Recognition of a Eubacteriales phage protein by a nanobody

Target, a phage protein from Eubacteriales: MEIMQVHQMITECWQLYKEYYSKELTDSEFEQVYQKASILAEKYENHSFATAMICAVVNELGEIGKRKRQREGGEDI

Starting nanobody (VHH): DVQLQESGGGLVQAGGSLRLSCAASGSISSLFVVGWWRQAPGKEREFVARILLGGPPKLADSVKGRFTISIDSAENTLALQMNRLKPEDTAVYYCFAIGRSSYWGQGTQVTVSS

Backbone model:
Amino acid sequence: MEIMQVHQMITECWQLYKEYYSKELTDSEFEQVYQKASILAEKYENHSFATAMICAVVNELGEIGKRKRQREGGEDI
Amino acid sequence: DVQLQESGGGLVQAGGSLRLSCAASGSISSLFVVGWWRQAPGKEREFVARILLGGPPKLADSVKGRFTISIDSAENTLALQMNRLKPEDTAVYYCFAIGRSSYWGQGTQVTVSS
Repeated sequence: MEIMQVHQMITECWQLYKEYYSKELTDSEFEQVYQKASILAEKYENHSFATAMICAVVNELGEIGKRKRQREGGEDI
Repeated sequence: DVQLQESGGGLVQAGGSLRLSCAASGSISSLFVVGWWRQAPGKEREFVARILLGGPPKLADSVKGRFTISIDSAENTLALQMNRLKPEDTAVYYCFAIGRSSYWGQGTQVTVSS
């Protein structure tokens, strides 16, 4: 990937994170996150750096919800 | 469209093992999320395990150390190895995949007798 593509990819990862980061996400909202993440990964042709960045964002969004749910006995997905 | 077909379910005694397989009509390694959910009678569907594209597996706390999820890219299948099965693992197990859309299999019954 060229440096400007990398910059754009990281910016899109930030935008995905920002859109969802402060929410307690429902199962339906996680499905939306997965679908948006899939579209983004496909845009970058599943380049290994892009998929690593996207998966890190998705995993962190799940950890936010897991921390909130653990006080109530839930699991993230 | 991706079609998912589970196999490998059945009846097993507590402490036993089963291996579930999920065959996909499209390339499973290109799907962003693949995994397993289960539903016992009268209960809500429960997350079991998933793999994100290129990432390590995630398993529910209730199955960690007993279940292993994996992809066989050559066979284009998703597998769930279930060891030390308990009666509470009795459920219909669903393969799922998420890419541009969400895809679900028809389910395979797992019954663990005491």

The site was largely helical. In the starting model, binder F32 lay against target A37, S38, A41, I54, C55 and V58, while binder V33, L52 and I98 gathered around target Y34. Target E31, E42 and N59 offered polar partners. Both chains are numbered sequentially, without an antibody numbering scheme. All structures and binding effects described here were predicted by computation, and none was measured.

1. L52F, in CDR2, ranked lower than the starting design. The leucine had rested against target Y34, C55 and V58, and with phenylalanine the complex could not be modelled reliably. The larger, rigid ring may not have fitted among those residues.

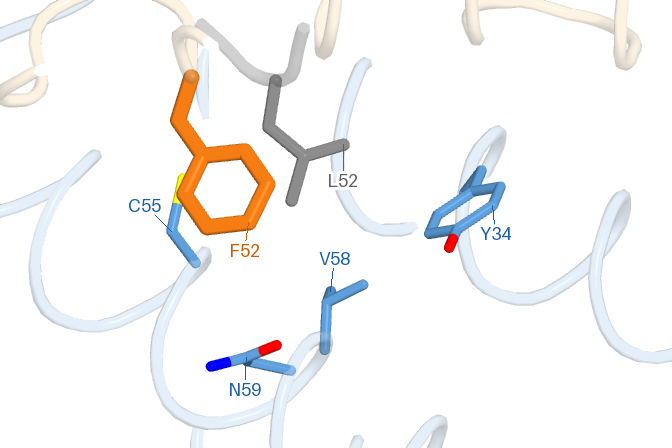
L52F beside target Y34, C55, V58 and N59, with the old side chain gray, the new one orange and target residues blue. Each close-up shows one of several predicted models, with close polar atoms joined by dashes; a bond that most other predictions lack is treated as absent in the text.

2. S30D/I98L was a poorer predicted binder than the start. S30 in CDR1 had only grazed target N46, whereas I98 in CDR3 had lain against target Y34 and Q35. The variant had no dependable placement, and the added charge could not be judged apart from the altered branching.

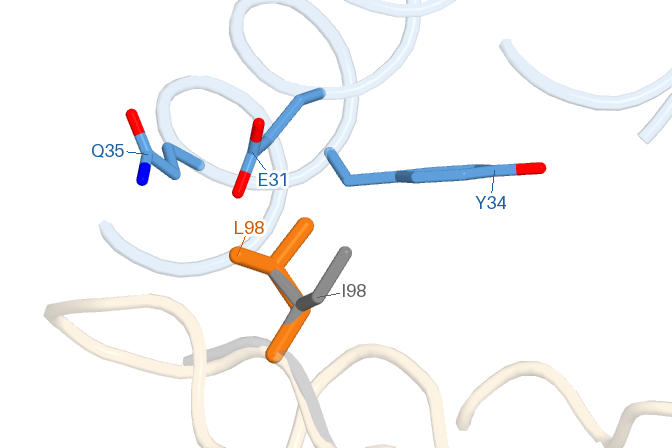
I98L laid onto the earlier design's pose, near target E31, Y34 and Q35.

3. R50H, in CDR2, was predicted to bind more tightly and became the best design so far. Histidine kept arginine's hydrogen bond to target N59 and added both a hydrogen bond and packing with target Y34. Elsewhere, binder F96 met Y34, binder D61 formed a salt bridge with target K66, and binder K58 lost its like-charge approach to K66 and bonded to the N59 backbone. A compact polar ring probably suited this spot because it could engage the tyrosine and asparagine together.

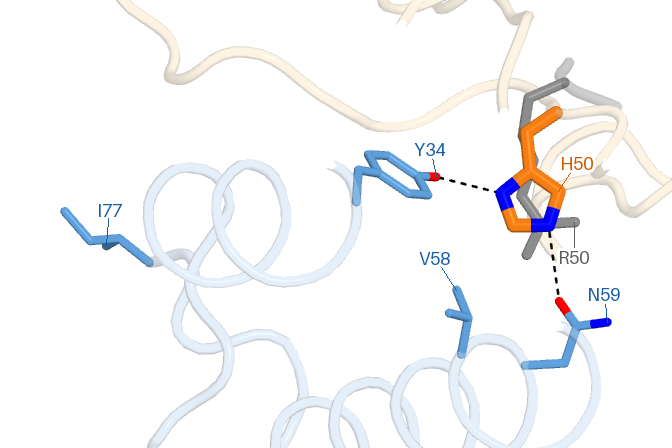
R50H among target Y34, V58, N59 and I77.

4. G99H, in CDR3, left predicted binding about the same and was not kept. Glycine had brushed target S38, and histidine lightly touched both S38 and E42. Binder R100 and S102 gained contacts while F32 and K58 each gave one up, changes that may have cancelled out.

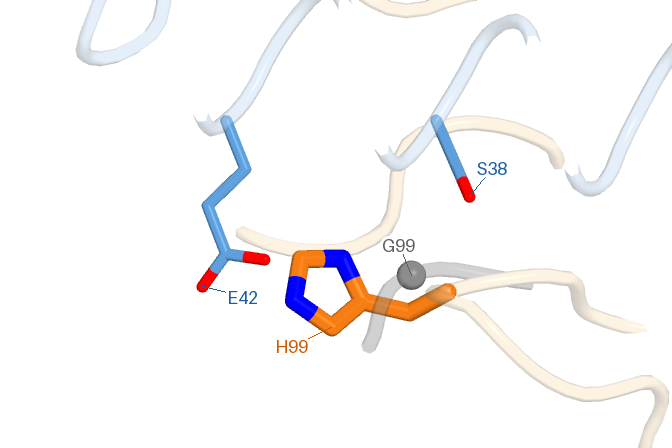
G99H near target S38 and E42.

5. L52F, now in the R50H background, ranked far lower. Leucine had contacted target C55 and V58 in this design, and the phenylalanine variant again found no convincing fit. The nearby histidine had apparently made no room for an aromatic ring at position 52.

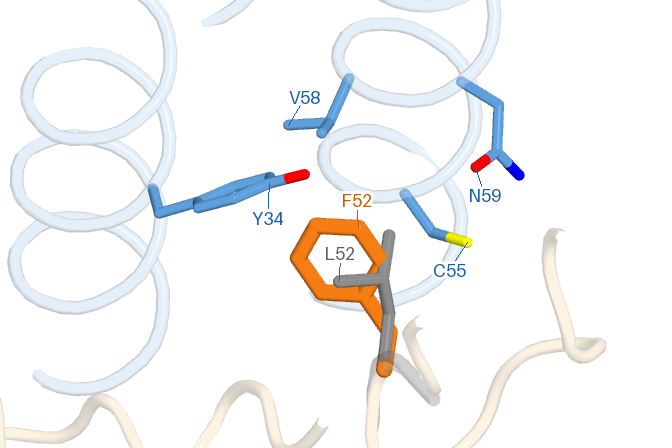
L52F with target Y34, C55, V58 and N59.

6. L52Q weakened predicted binding relative to the R50H design. An amide replaced the hydrocarbon that had covered target C55 and V58, and the binding geometry became uncertain. Together with the phenylalanine results, this suggested that the patch needed both nonpolar character and a suitable shape.

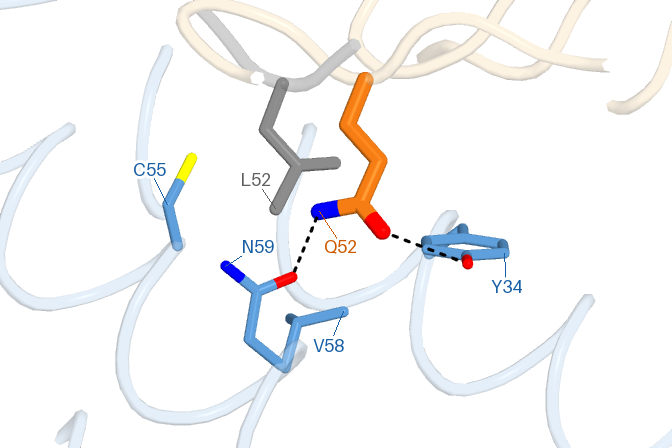
L52Q facing target Y34, C55, V58 and N59.

7. V33A/G99H was a much poorer predicted binder. V33 in CDR1 had leaned on target Y34 and G99 had skimmed target S38, but the variant's contacts could not be assigned with confidence. Because G99H alone had been neutral, shortening the valine was the likelier cause, although V33A was never tried by itself.

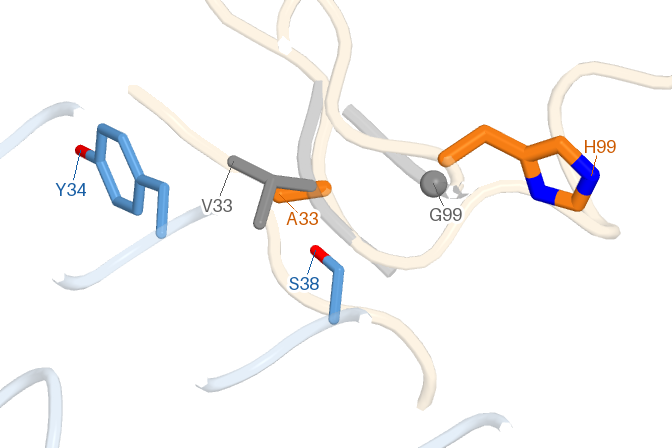
V33A/G99H laid onto the earlier design's pose, with target Y34 and S38.

8. L53M/R100I ranked lower than the R50H design. In CDR2, methionine kept leucine's contact with target N46 but lost T51. In CDR3, isoleucine gave up the salt bridge to target E42 and made a backbone hydrogen bond with target Q35, while binder F32 gained contact with target V58. Losing the charge pair was a plausible cost, but neither substitution was isolated.

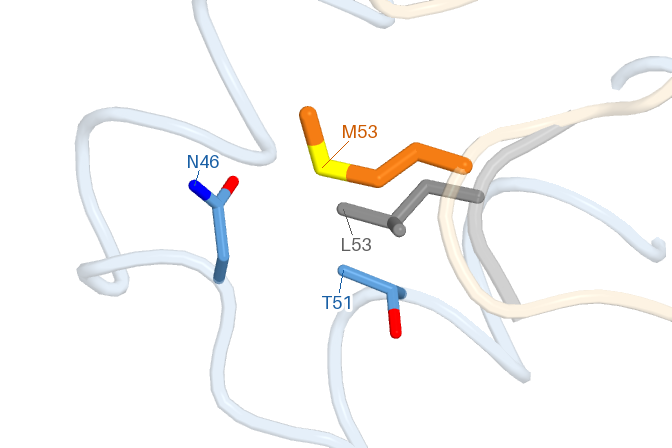
L53M beside target N46 and T51.

9. L53G/G55S strengthened predicted binding, and both CDR2 substitutions joined R50H in the best design so far. Position 53 exchanged its packing against target N46 and T51 for glancing contacts with T51 and C55. The new serine settled against target C55, which glycine had scarcely reached. Binder F32 gained target T51, although binder K58 lost its bond to the target N59 backbone. Moving bulk along the loop may have seated it better, but the gain belonged to the pair.

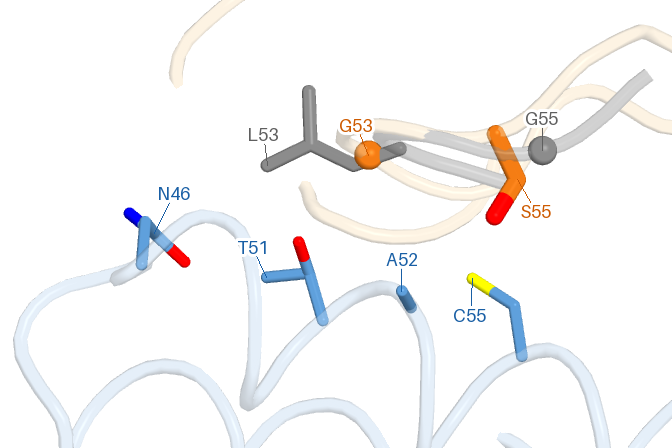
L53G/G55S with target N46, T51, A52 and C55.

10. F32L, in CDR1, was predicted to bind much more weakly than this new design. The phenylalanine had spanned target A37, S38, A41, T51, I54 and C55, and no reliable complex emerged without it. Small residues such as alanine and serine can leave room for a broad ring on a helical surface, and leucine probably filled too little of that space.

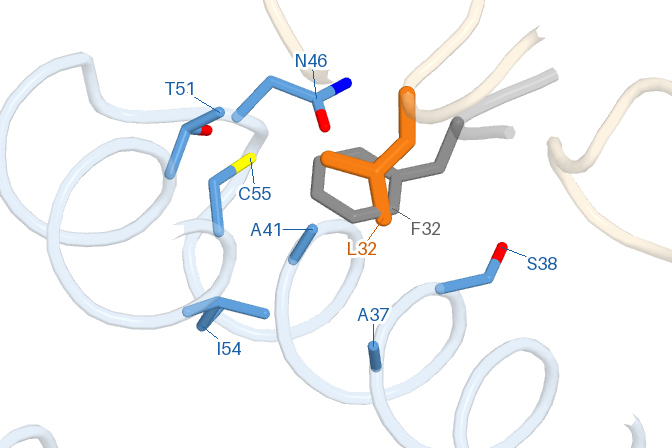
F32L amid target A37, S38, A41, N46, T51, I54 and C55.

11. V33L also ranked far lower. Valine had sat against target Y34, whereas the leucine variant could not be placed with confidence. Since the alanine-containing variant had fared badly too, this CDR1 position seemed to accept only a narrow range of sizes.

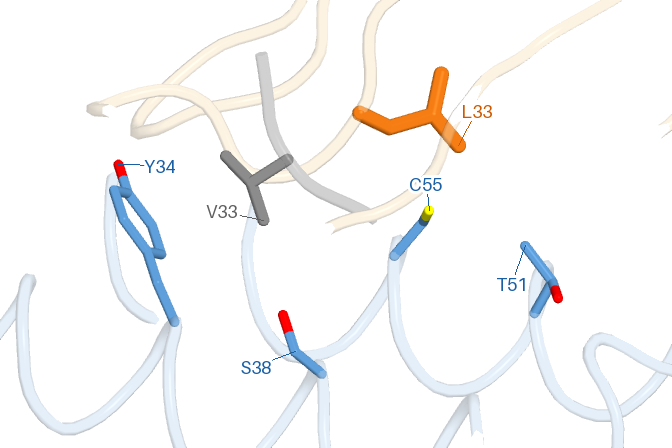
V33L near target Y34, S38, T51 and C55.

12. H50R, a return to the starting residue, made predicted binding much weaker. Arginine still hydrogen-bonded to target N59 but lost histidine's bond and packing with target Y34. Binder F96, F32 and S55 also lost their contacts with target Y34, T51 and C55, respectively. The reversal supported the inference that histidine both held the tyrosine and helped the surrounding loops sit closely.

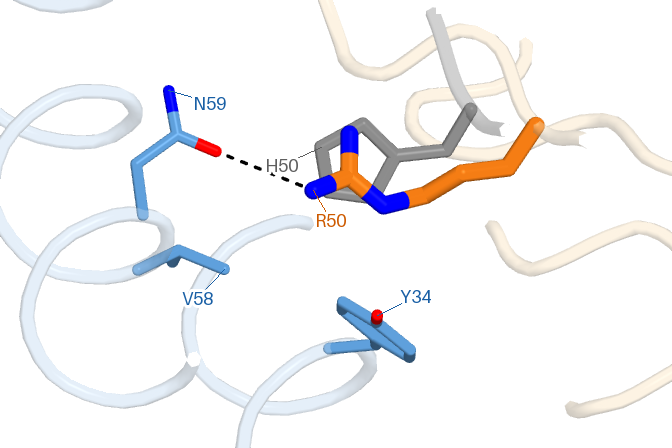
H50R beside target Y34, V58 and N59.

13. I98L, this time alone, gave a much poorer predicted binder. Isoleucine had pressed against target Y34 and Q35 and made a backbone hydrogen bond with S38; the variant yielded no trustworthy arrangement. The two residues are isomers, so the result pointed to shape, perhaps the branch that isoleucine carries next to the backbone.

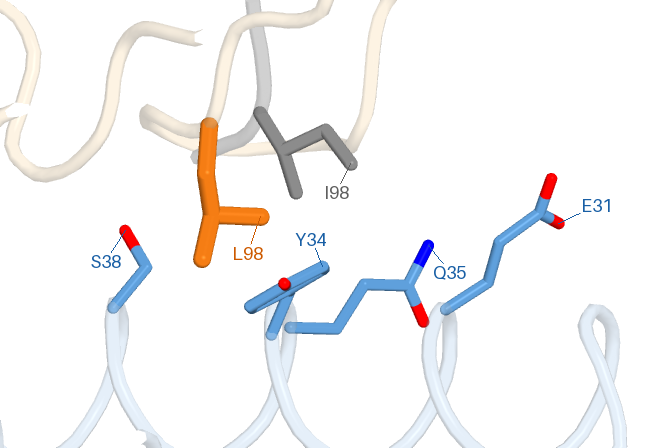
I98L with target E31, Y34, Q35 and S38.

14. G54L, in CDR2, ranked lower. Glycine had lightly touched target T51, while leucine found no lasting partner, and binder framework residue F47 lost contact with target I77. The added bulk may have disturbed a loop shape that glycine allowed, without supplying any packing in return.

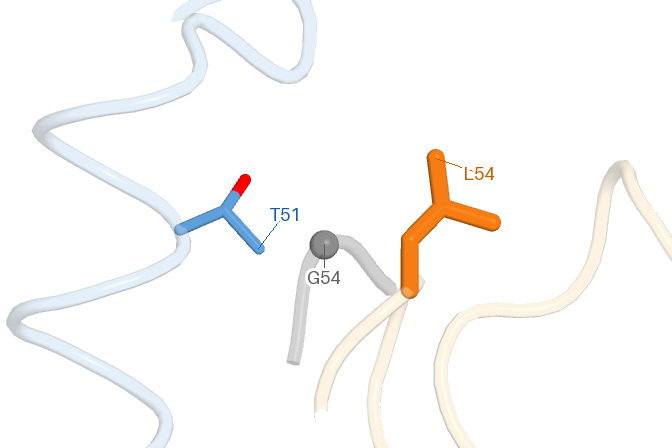
G54L near target T51.

15. G53K was predicted to bind more weakly. Like glycine, lysine only brushed target T51 and C55, adding a slight touch on N46 but no salt bridge. Binder W37 gained target F30, but binder F32 lost target T51 and binder I98 lost its backbone bond with target S38. F32 had also lacked the T51 contact when position 53 was leucine, suggesting that a long side chain here interfered with it.

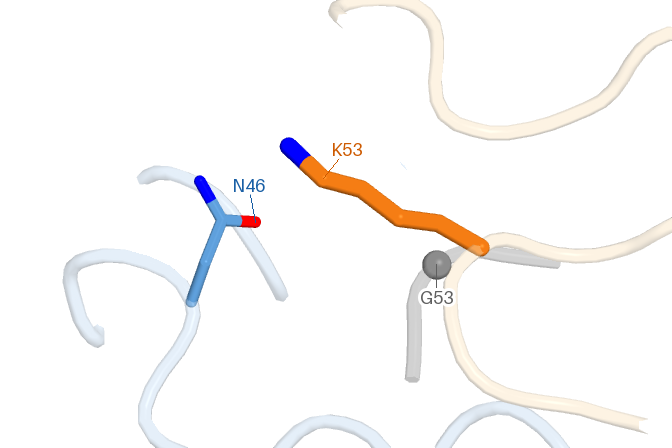
G53K beside target N46.

16. L52I/S102T ranked below the best design so far. Isoleucine kept target C55 and V58 but lost Y34. In CDR3, threonine retained serine's hydrogen bond to target Q35 but only rested against E31, to which serine had also bonded. The salt bridge from binder R100 to target E42 disappeared, and the backbone bond with target S38 passed from binder I98 to G99. Two conservative substitutions thus rearranged several contacts, and their shares of the loss remained unknown.

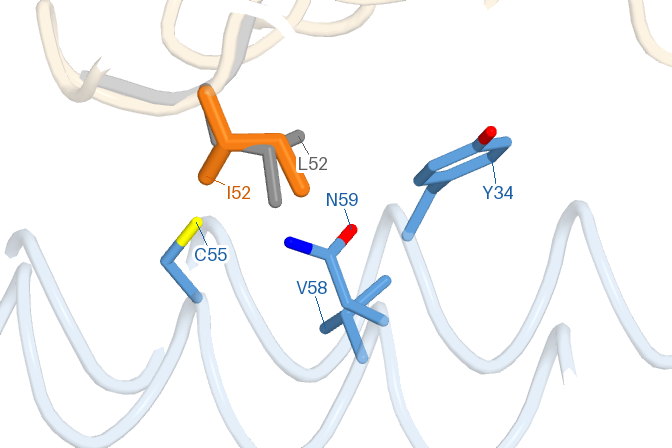
L52I among target Y34, C55, V58 and N59.

17. With F32L/G53V, predicted binding was far weaker. The variant removed the ring that had covered the target patch around A37, A41 and I54, and added bulk where glycine had skimmed target T51 and C55. Its placement was uncertain. F32L alone had already caused a large loss, so little could be inferred about the valine.

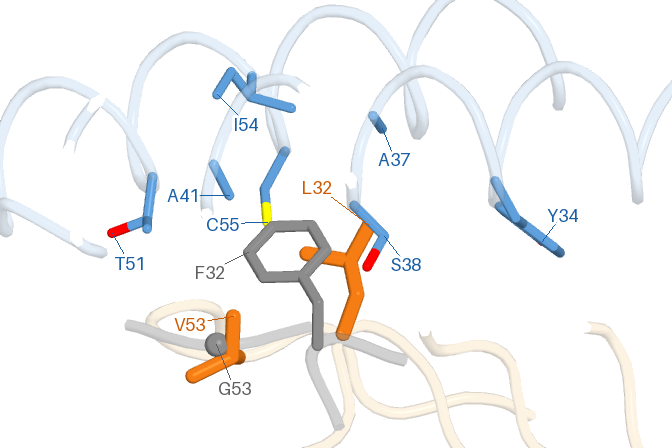
F32L/G53V with target Y34, A37, S38, A41, T51, I54 and C55.

18. S55Q, in CDR2, ranked higher and was carried forward. Serine had lain against target C55 alone. Glutamine kept that contact, extended across target T51 and A52, and hydrogen-bonded to T51. Its greater length probably let the carbon chain lie along the helix while the amide reached a polar partner.

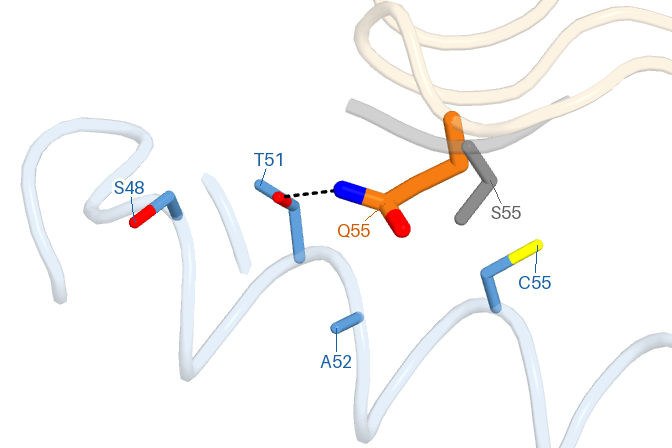
S55Q beside target S48, T51, A52 and C55.

19. K58L, in CDR2, was a much poorer predicted binder than the design carrying Q55. Leucine preserved lysine's packing against target N59 but could not form its salt bridge with target E63. With the packing retained, the missing charge pair was the likeliest explanation.

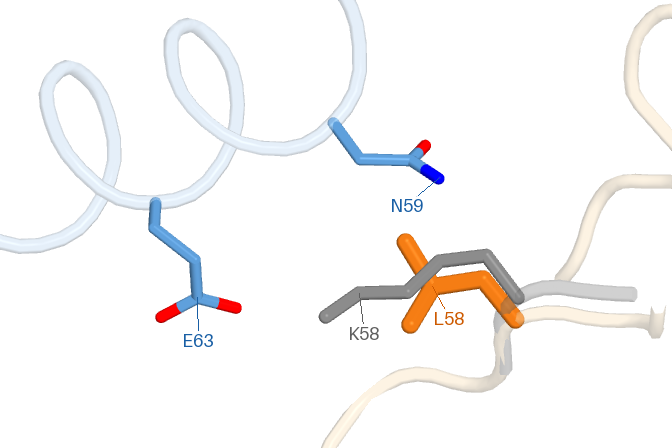
K58L near target N59 and E63.

The best design overall was variant 18, which carried R50H/L53G/G55Q relative to the starting nanobody and ranked far higher than it. Its interface was modelled with confidence.

Final sequence: DVQLQESGGGLVQAGGSLRLSCAASGSISSLFVVGWWRQAPGKEREFVAHILGGQPPKLADSVKGRFTISIDSAENTLALQMNRLKPEDTAVYYCFAIGRSSYWGQGTQVTVSS

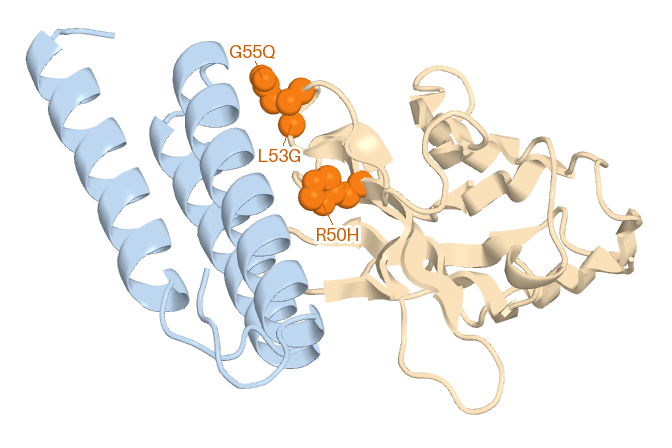
The whole final complex, with the target pale blue, the binder pale orange and the side chains that differ from the start as orange spheres.

The predictions favored a binder that surrounded target Y34 with closely fitted side chains: valine at 33, leucine at 52, isoleucine at 98, and a histidine at 50 that hydrogen-bonded to both Y34 and target N59. Binder F96 joined this cluster but was never varied. The neighboring patch around target A37, A41 and I54 favored the broad ring of binder F32. In CDR2, the preferred arrangement was glycine at 53 and 54, followed by a glutamine at 55 long enough to reach target T51 and A52.

Around this core, the models favored complementary charges, most clearly binder K58 opposite target E63. Binder R100 paired with target E42, binder D61 paired with target K66, and binder S102 hydrogen-bonded to target E31 and Q35, though none of these three was tested alone. The predictions argued against removing the charge at 58, restoring arginine at 50, adding bulk at 53 or 54, and treating the hydrophobic residues at 32, 33, 52 and 98 as interchangeable with similar ones.